The target is an HTH merR-type domain-containing protein from Lactobacillaceae, and the sequence shown may be a single domain of it. The binder is a nanobody, numbered sequentially along its chain.

Target sequence: MRIQEMAAESGLTTYALRFYERKGLVTPKRDARGDRDYSPVEQSAVHRIAMYRRAGLSVEEIKAIFTGMPTTEMITLLRTTRDKTIAQRQAMDETIAYLGEKIAHEEGRLKDGGQHIPTPSEDVDNDGLADN

Starting nanobody: QVQLQESGGGLVQAGGSLRLSCAASGTTFRIDDMGWYRQAPGKEREFVATINIGGNTNYADSVKGRFTISRDNAKNTVYLQMNSLKPEDTAVYYCAVEILLDEETGSYRKYWGQGTQVTVSS

The predicted pose of the binder on its target:
């Protein structure tokens, strides 16, 4: 499999694939022309890298996994990563809720200024026409 | 413009050694892959060895264990130490470098040297 196909299949860029090669996480063989050829073993490694990076693992943590991290250390790492991911989801939910409240507040202001209700021109025309 | 200057080729007896050098200049971009290729008369150019900026190496099976690629990142120079040379290693040896032009698109461009002749006599 060529590097462009590997990038498309894994959702990584060719830059990212070369970066992981520089870090020693994946080492595709070169064909007679010098083009990278990802064997099934290297394809599996690339997919694992993509998943671990999405989960928030560092390159060093992935390298430790690939070089025989002890099982107890692995469980601790995966649990810690999962707990961090849960906390991030909760923080994102709070941010989404805040943005929803801000949107509703601004929509209420827009309805007051955008309705057929006559309003003093200083609300709209003085400031809006300046467009400054 | 990117310029590649190869040196170190020549005539050597079978079993002998040579060291090739290739200095890259004329770019402000970081050079990622540096490598060596060779072309024997009447044959297609073939891959010999590469080294990336992180120091990871790759070798053609025909040279593995006999050739060693290395690089000096401060000098943008790649080396090929060729030991236990055989007559079948006779070829023009080309330096090539790959430069990242755009990180977001992953656009790389490959540049070639002029070549240096290596001749191994029996």
């Amino acid at each position: 499999m060529r590097i462009q196909e590997m990038a498309a299949e894994s959702g990584l860029t060719t830059y990212a694939l070369r970066f992981y090669e520089r870090k020693g996480l994946v080492t595709p063989k070169r064909d007679a022309r010098g083009d990278r050829d990802y064997s099934p073993v290297e394809q599996s490694a690339v997919h694992r890298i993509a998943m671990y990076r999405r989960a928030g693992l560092s390159v060093e943590e992935i390298k430790a996994i690939f070089t025989g991290m002890p099982t107890t250390e692995m469980i601790t790492l995966l649990r810690t990563t999962r707990d961090k991911t849960i906390a991030q989801r909760q923080a994102m939910d709070e941010t989404i809720a805040y943005l929803g409240e801000k949107i509703a507040h601004e929509e209420g202001r827009l309805k007051d200024g955008g309705q057929h209700i006559p309003t003093p021109s200083e609300d709209v025309d003085n400031d809006g026409l300046a467009d400054n | 413009q990117v310029q590649l200057q190869e040196s170190g080729g020549g005539l050597v007896q079978a079993g002998g050694s040579l060291r090739l050098s290739c200095a890259a200049s004329g770019t402000t971009f970081r050079i990622d892959d540096m490598g060596w290729y060779r072309q024997a008369p009447g044959k297609e150019r073939e891959f010999v060895a590469t080294i990336n900026i992180g120091g990871n190496t790759n070798y053609a099976d025909s040279v593995k264990g006999r050739f060693t690629i290395s690089r000096d990142n401060a000098k943008n120079t790649v080396y090929l130490q060729m030991n236990s040379l055989k007559p079948e290693d006779t070829a023009v040896y080309y330096c090539a470098v790959e430069i990242l032009l755009d990180e977001e698109t992953g656009s790389y461009r490959k540049y070639w040297g002029q070549g240096t002749q290596v001749t191994v006599s029996s």

The site on the target spans helical residues (Thr14, Tyr15, Arg18 and Glu21 to Lys23), strand residues (Lys29 to Asp31, Gly34 and Arg36) and loop residues (Gly24, Thr27, Pro28, Ala32 and Arg33). All structures and outcomes described here are computed predictions, and none has been checked by experiment.

## Trial 1: Leu100

Isoleucine goes in place of the binder's Leu100, a CDR3 residue resting against target Tyr15. Predicted binding is essentially unchanged, and the starting design remains the current lead. Ile100 leaves Tyr15 and only grazes target Arg22, while binder Asp32 adds packing against that arginine. The leucine's contact seems dispensable, or at least easily offset.

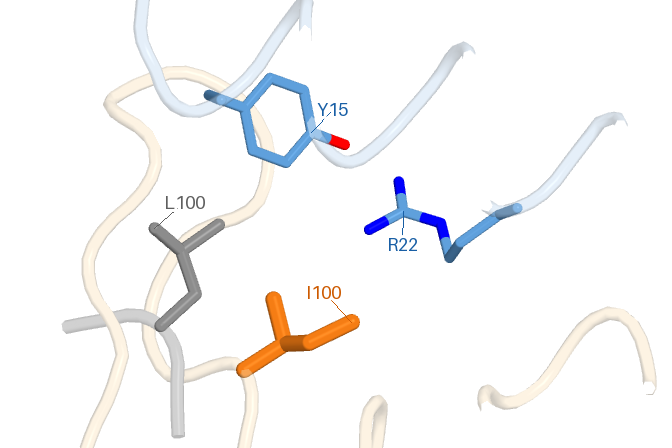
Isoleucine in place of Leu100 with target Tyr15 and Arg22, showing the old side chain in gray, the new one in orange and target residues in blue. These views use one predicted model apiece and draw its polar contacts as dashes; the text follows the consensus of the predictions, so the two can differ.

## Trial 2: Thr50 and Leu100

The binder takes lysine in place of Thr50, which lies against target Arg30 from CDR2, and tyrosine in place of Leu100, beside target Tyr15. The pair is predicted to bind far worse and is dropped. No reliable pose emerges. Lysine may repel the arginine, or tyrosine may be too bulky, but the effects cannot be separated.

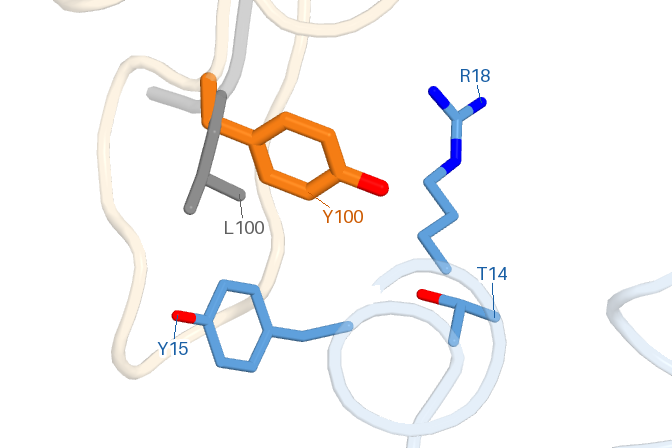
Tyrosine in place of Leu100, overlaid on the earlier pose, with target Thr14, Tyr15 and Arg18.

## Trial 3: Asn56 and Tyr108

Leucine goes in place of both Asn56 in CDR2 and Tyr108 in CDR3, which contact target Arg22 and Arg18, respectively. Predicted binding is much weaker, so neither swap is kept. The binder's placement becomes uncertain. Both swaps remove polar groups beside arginines, and either could be responsible.

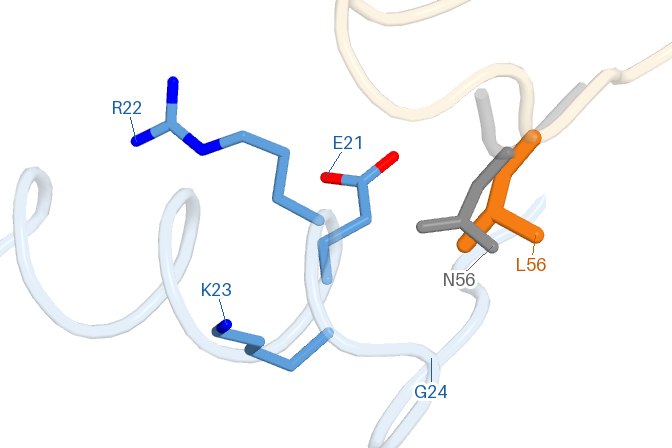
Leucine in place of Asn56, with target Glu21, Arg22, Lys23 and Gly24.

## Trial 4: Asn56 and Glu98

This trial puts histidine in place of Asn56, next to target Arg22, and tryptophan in place of Glu98, a CDR3 residue salt-bridged to target Arg18. The combination is predicted to impair binding and is set aside. There is no dependable pose to inspect, though losing the charge pair is a plausible cause.

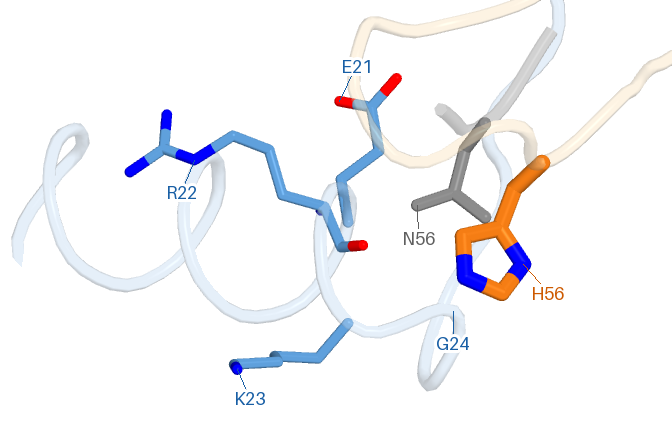
Histidine in place of Asn56, with target Glu21, Arg22, Lys23 and Gly24.

## Trial 5: Asn56 and Glu98 again

The same binder positions take lysine in place of Asn56 and arginine in place of Glu98, beside target Arg22 and Arg18. This is predicted to be very harmful, and the current lead stands. The model cannot settle on a pose. Repulsion is a likely reason, since both swaps bring positive charge toward arginines.

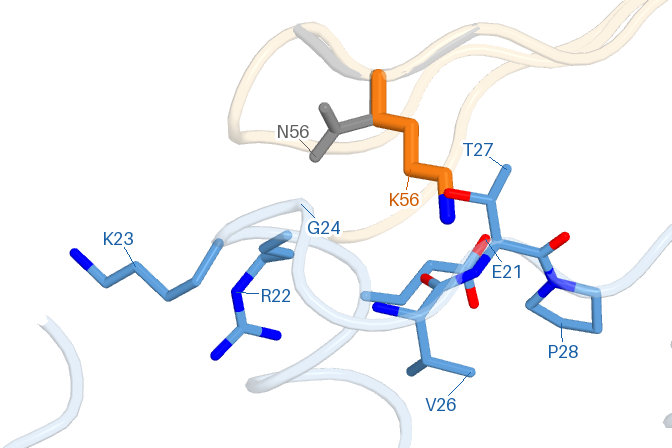
Lysine in place of Asn56, overlaid on the earlier pose, with target Glu21 to Gly24 and Val26 to Pro28.

## Trial 6: Arg109

Glutamate goes in place of Arg109, a CDR3 residue with no lasting target contact. The swap is predicted to be harmless but brings no gain, so it is not kept. Glu109 also stays clear of the target, suggesting that charge matters little here.

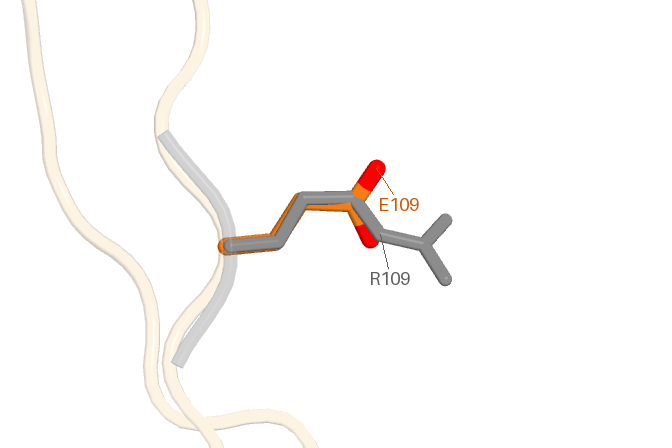
Glutamate in place of Arg109, with no target residue near enough to draw.

## Trial 7: Tyr108

The binder carries methionine in place of Tyr108, which lies against target Arg18. Predicted binding is far weaker, and the tyrosine stays. No trustworthy pose results. An aromatic ring can stack against arginine's flat, charged end, which a flexible methionine probably cannot imitate.

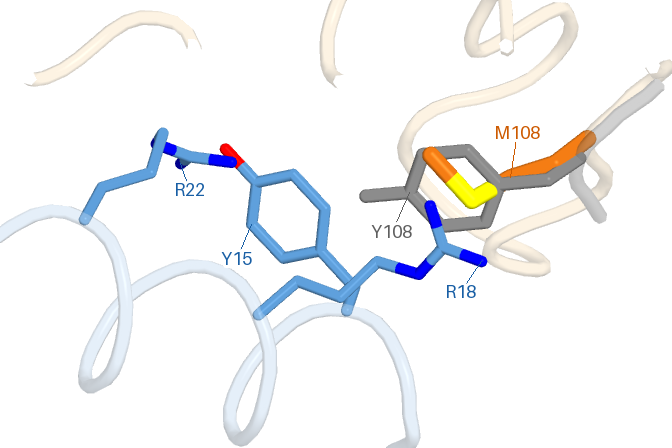
Methionine in place of Tyr108, overlaid on the earlier pose, with target Tyr15, Arg18 and Arg22.

## Trial 8: Tyr108 again

Leucine in place of Tyr108, the binder's ring beside target Arg18, is now tested alone. It is predicted to impair binding severely and is discarded. The pose is again unresolved. This swap could by itself account for trial 3, and hydrophobicity alone appears insufficient here.

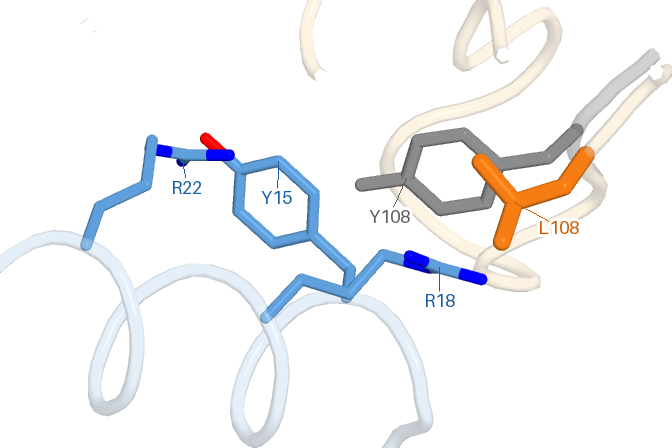
Leucine in place of Tyr108, with target Tyr15, Arg18 and Arg22.

## Trial 9: Asp33

Glycine goes in place of Asp33, a CDR1 residue forming salt bridges with target Arg18, Arg30 and Arg36. The variant is predicted to bind much worse and is not retained. It has no well-defined placement, probably because the carboxylate that anchored this arginine cluster is gone.

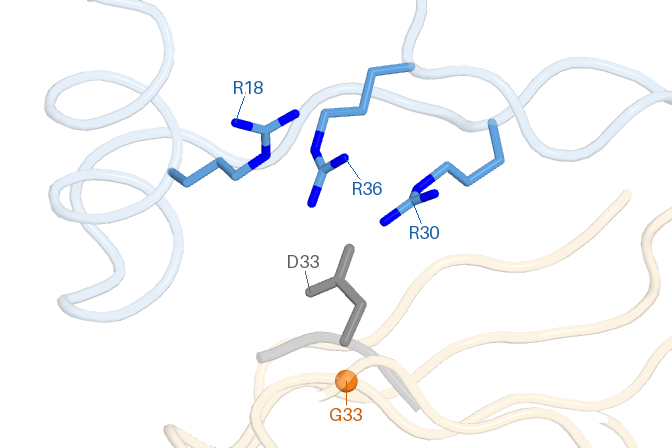
Glycine in place of Asp33, with target Arg18, Arg30 and Arg36.

## Trial 10: An acid at 108

Here the binder has aspartate in place of Tyr108, the neighbor of target Arg18. Predicted binding is weaker, and the current lead is unchanged. The pose is unreliable, but the loss is smaller than with methionine or leucine. Attraction to nearby arginines may partly compensate for the missing ring.

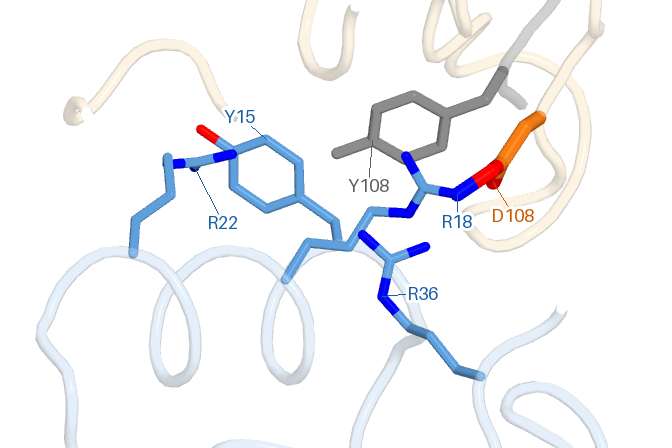
Aspartate in place of Tyr108, with target Tyr15, Arg18, Arg22 and Arg36.

## Trial 11: Binder Arg30

Glutamate goes in place of the binder's own Arg30, a CDR1 residue with no persistent target contact. The swap is predicted to improve binding, and this design becomes the current lead. Glu30 makes no stable contact either, so direct interactions do not explain the gain. Longer-range attraction to the positive site may contribute.

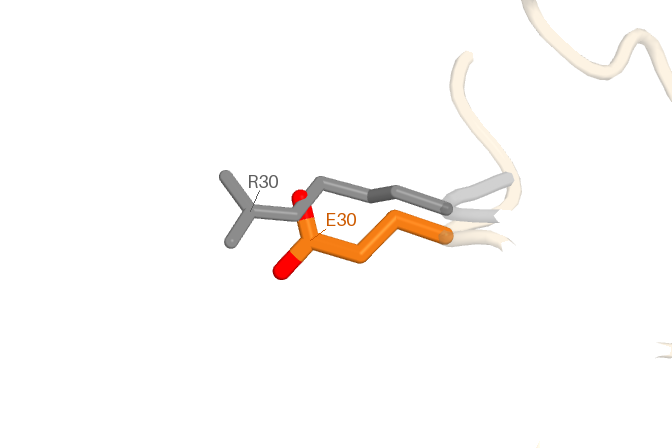
Glutamate in place of binder Arg30, with no target residue near enough to draw.

## Trial 12: Asp33 and Glu98

The current lead takes serine in place of Asp33 and glutamine in place of Glu98. Both acids pair with target Arg18, and Asp33 also reaches target Arg30 and Arg36. Predicted binding is far weaker, and both swaps are dropped. No convincing pose is found. Neutral polar groups seem unable to replace the charges, although each swap's share is unknown.

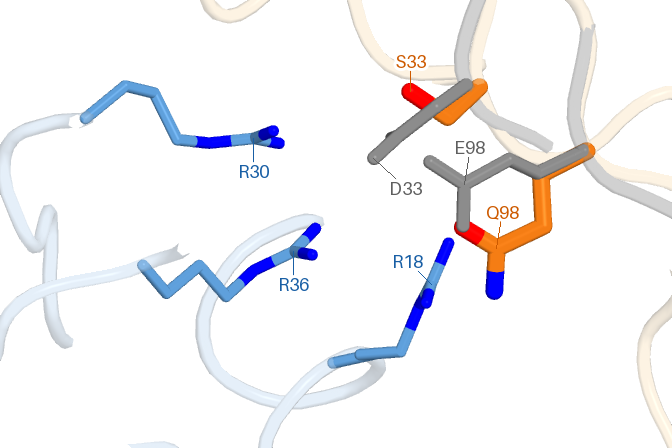
Serine in place of Asp33 and glutamine in place of Glu98, overlaid on the earlier pose, with target Arg18, Arg30 and Arg36.

## Trial 13: Asn58 and Glu103

Tryptophan goes in place of Asn58, which contacts target Arg30 from CDR2, and threonine in place of Glu103, a CDR3 residue touching and hydrogen-bonding to target Tyr15. Together they are predicted to be helpful, and both enter the current lead.

Trp58 spreads across target Glu21, Thr27 and Arg30 and hydrogen-bonds to the Pro28 backbone. Thr103 still touches Tyr15, without the hydrogen bond. Binder Phe47 gains contact with target Arg33, while binder Asn52 leaves target Arg22. The indole's broad coverage may explain the gain, but neither swap is tested alone.

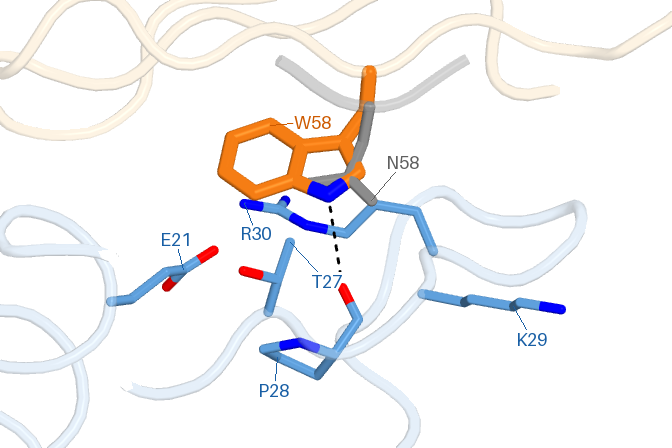
Tryptophan in place of Asn58, with target Glu21, Thr27, Pro28, Lys29 and Arg30.

## Trial 14: Ile53 and Asn56

In CDR2, alanine goes in place of Ile53, which leans on target Arg22, and tryptophan in place of Asn56, which by now only brushes target Glu21 and Arg22. Predicted binding is stronger, and both swaps are carried forward.

Ala53 makes only glancing contact with Arg22, whereas Trp56 covers target Arg22, Gly24 and Thr27 and hydrogen-bonds to the Arg22 backbone. Binder Glu30 now forms a salt bridge with Arg22, and Asn52 returns to it. Phe47 loses target Arg33, and Thr103 loses target Tyr15. The larger ring and the room left by alanine may both help.

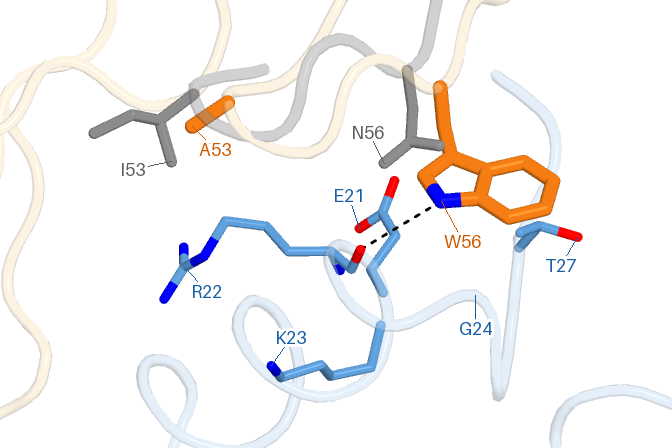
Tryptophan in place of Asn56 and alanine in place of Ile53, with target Glu21, Arg22, Lys23, Gly24 and Thr27.

## Trial 15: Trp56 and Tyr108

The binder takes serine in place of Trp56, which covers target Arg22, Gly24 and Thr27, and tryptophan in place of Tyr108, which now touches target Tyr15 and Arg18 and hydrogen-bonds to Arg22. The pair is predicted to bind worse and is not kept.

Ser56 only skims target Glu21, and Trp108 keeps the packing, but both hydrogen bonds to Arg22 disappear. Binder Asp33 ends up near the like-charged Glu21. New contacts from binder Asn52 to Glu21 and from Phe47 to target Arg33 apparently fail to compensate. Either swap could drive the loss.

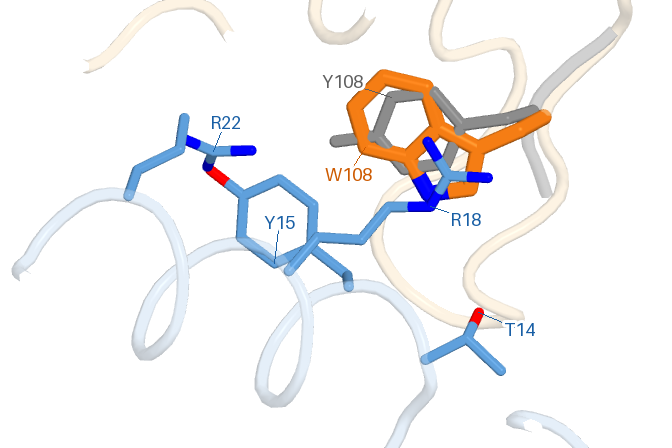
Tryptophan in place of Tyr108, with target Thr14, Tyr15, Arg18 and Arg22.

## Trial 16: Ser107

Glutamate goes in place of Ser107, a CDR3 residue that does not consistently touch the target. Predicted binding is about the same, so the current lead stays. Glu107 finds no partner either, and added negative charge seems to help only in certain places.

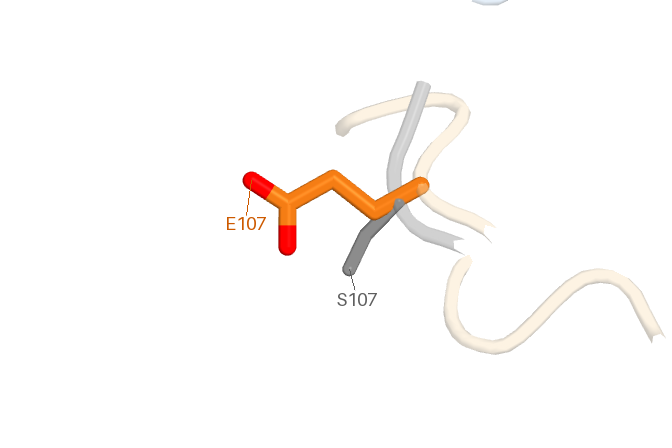
Glutamate in place of Ser107, with no target residue near enough to draw.

## Trial 17: Asp33

The binder has leucine in place of Asp33, the partner of target Arg18, Arg30 and Arg36. This is predicted to be very harmful, and the aspartate stays. Leu33 merely grazes those arginines and Glu21. Binder Thr50 loses target Arg30, while Phe47 gains target Arg33. Leucine roughly resembles aspartate in shape, so the missing charge is the likely cause.

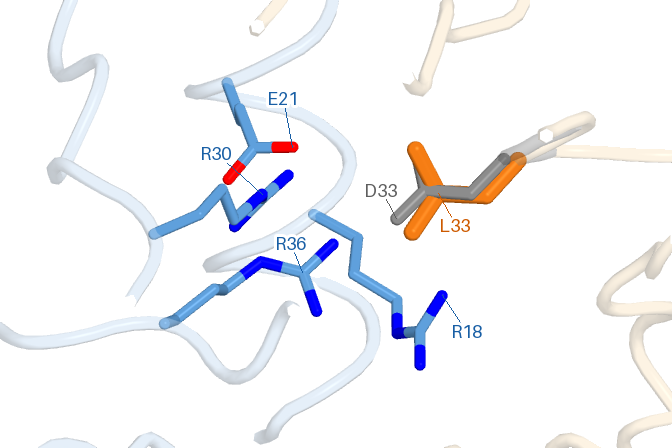
Leucine in place of Asp33, with target Arg18, Glu21, Arg30 and Arg36.

## The final design

The best design comes from trial 14 and carries Glu30, Ala53, Trp56, Trp58 and Thr103. It is predicted to bind far better than the starting nanobody, with moderate confidence in the modelled interface.

Final nanobody: QVQLQESGGGLVQAGGSLRLSCAASGTTFEIDDMGWYRQAPGKEREFVATINAGGWTWYADSVKGRFTISRDNAKNTVYLQMNSLKPEDTAVYYCAVEILLDTETGSYRKYWGQGTQVTVSS

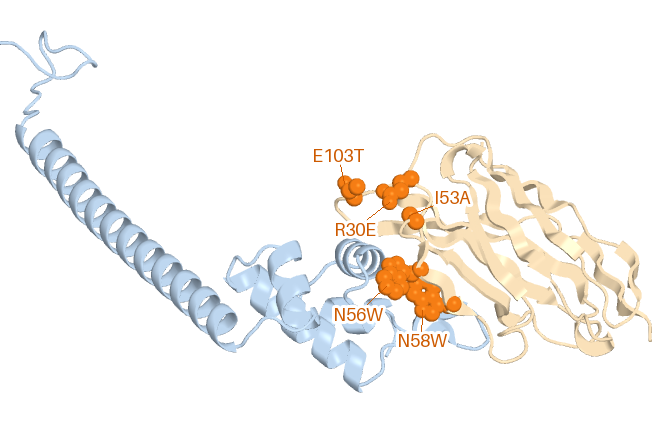
The final complex, with the target in pale blue, the binder in pale orange and side chains that differ from the start as orange spheres.

## What this target wants

The predictions favor acids aimed at the target's arginines. Binder Asp33, facing Arg18, Arg30 and Arg36, has the clearest support. Glu98 pairs with Arg18, though it is never varied alone. Glu30 reaches Arg22, and the untested Asp32 pairs with both Arg18 and Arg22.

They also favor aromatic rings that can hydrogen-bond: Tyr108 against target Tyr15, Arg18 and Arg22, and tryptophans at 56 and 58 over the surface from Glu21 to Arg30. Each tryptophan arrives with a second swap, so its own contribution is inferred. Binder Phe47 and Thr50 support the contact with target Arg30, and Phe47 also forms a backbone hydrogen bond with target Ala32.

The predictions argue against neutralizing Asp33, removing the ring at 108 and, less directly, putting positive side chains opposite the arginines. Isoleucine at 100 and glutamate at 107 or 109 appear tolerated but offer no predicted gain.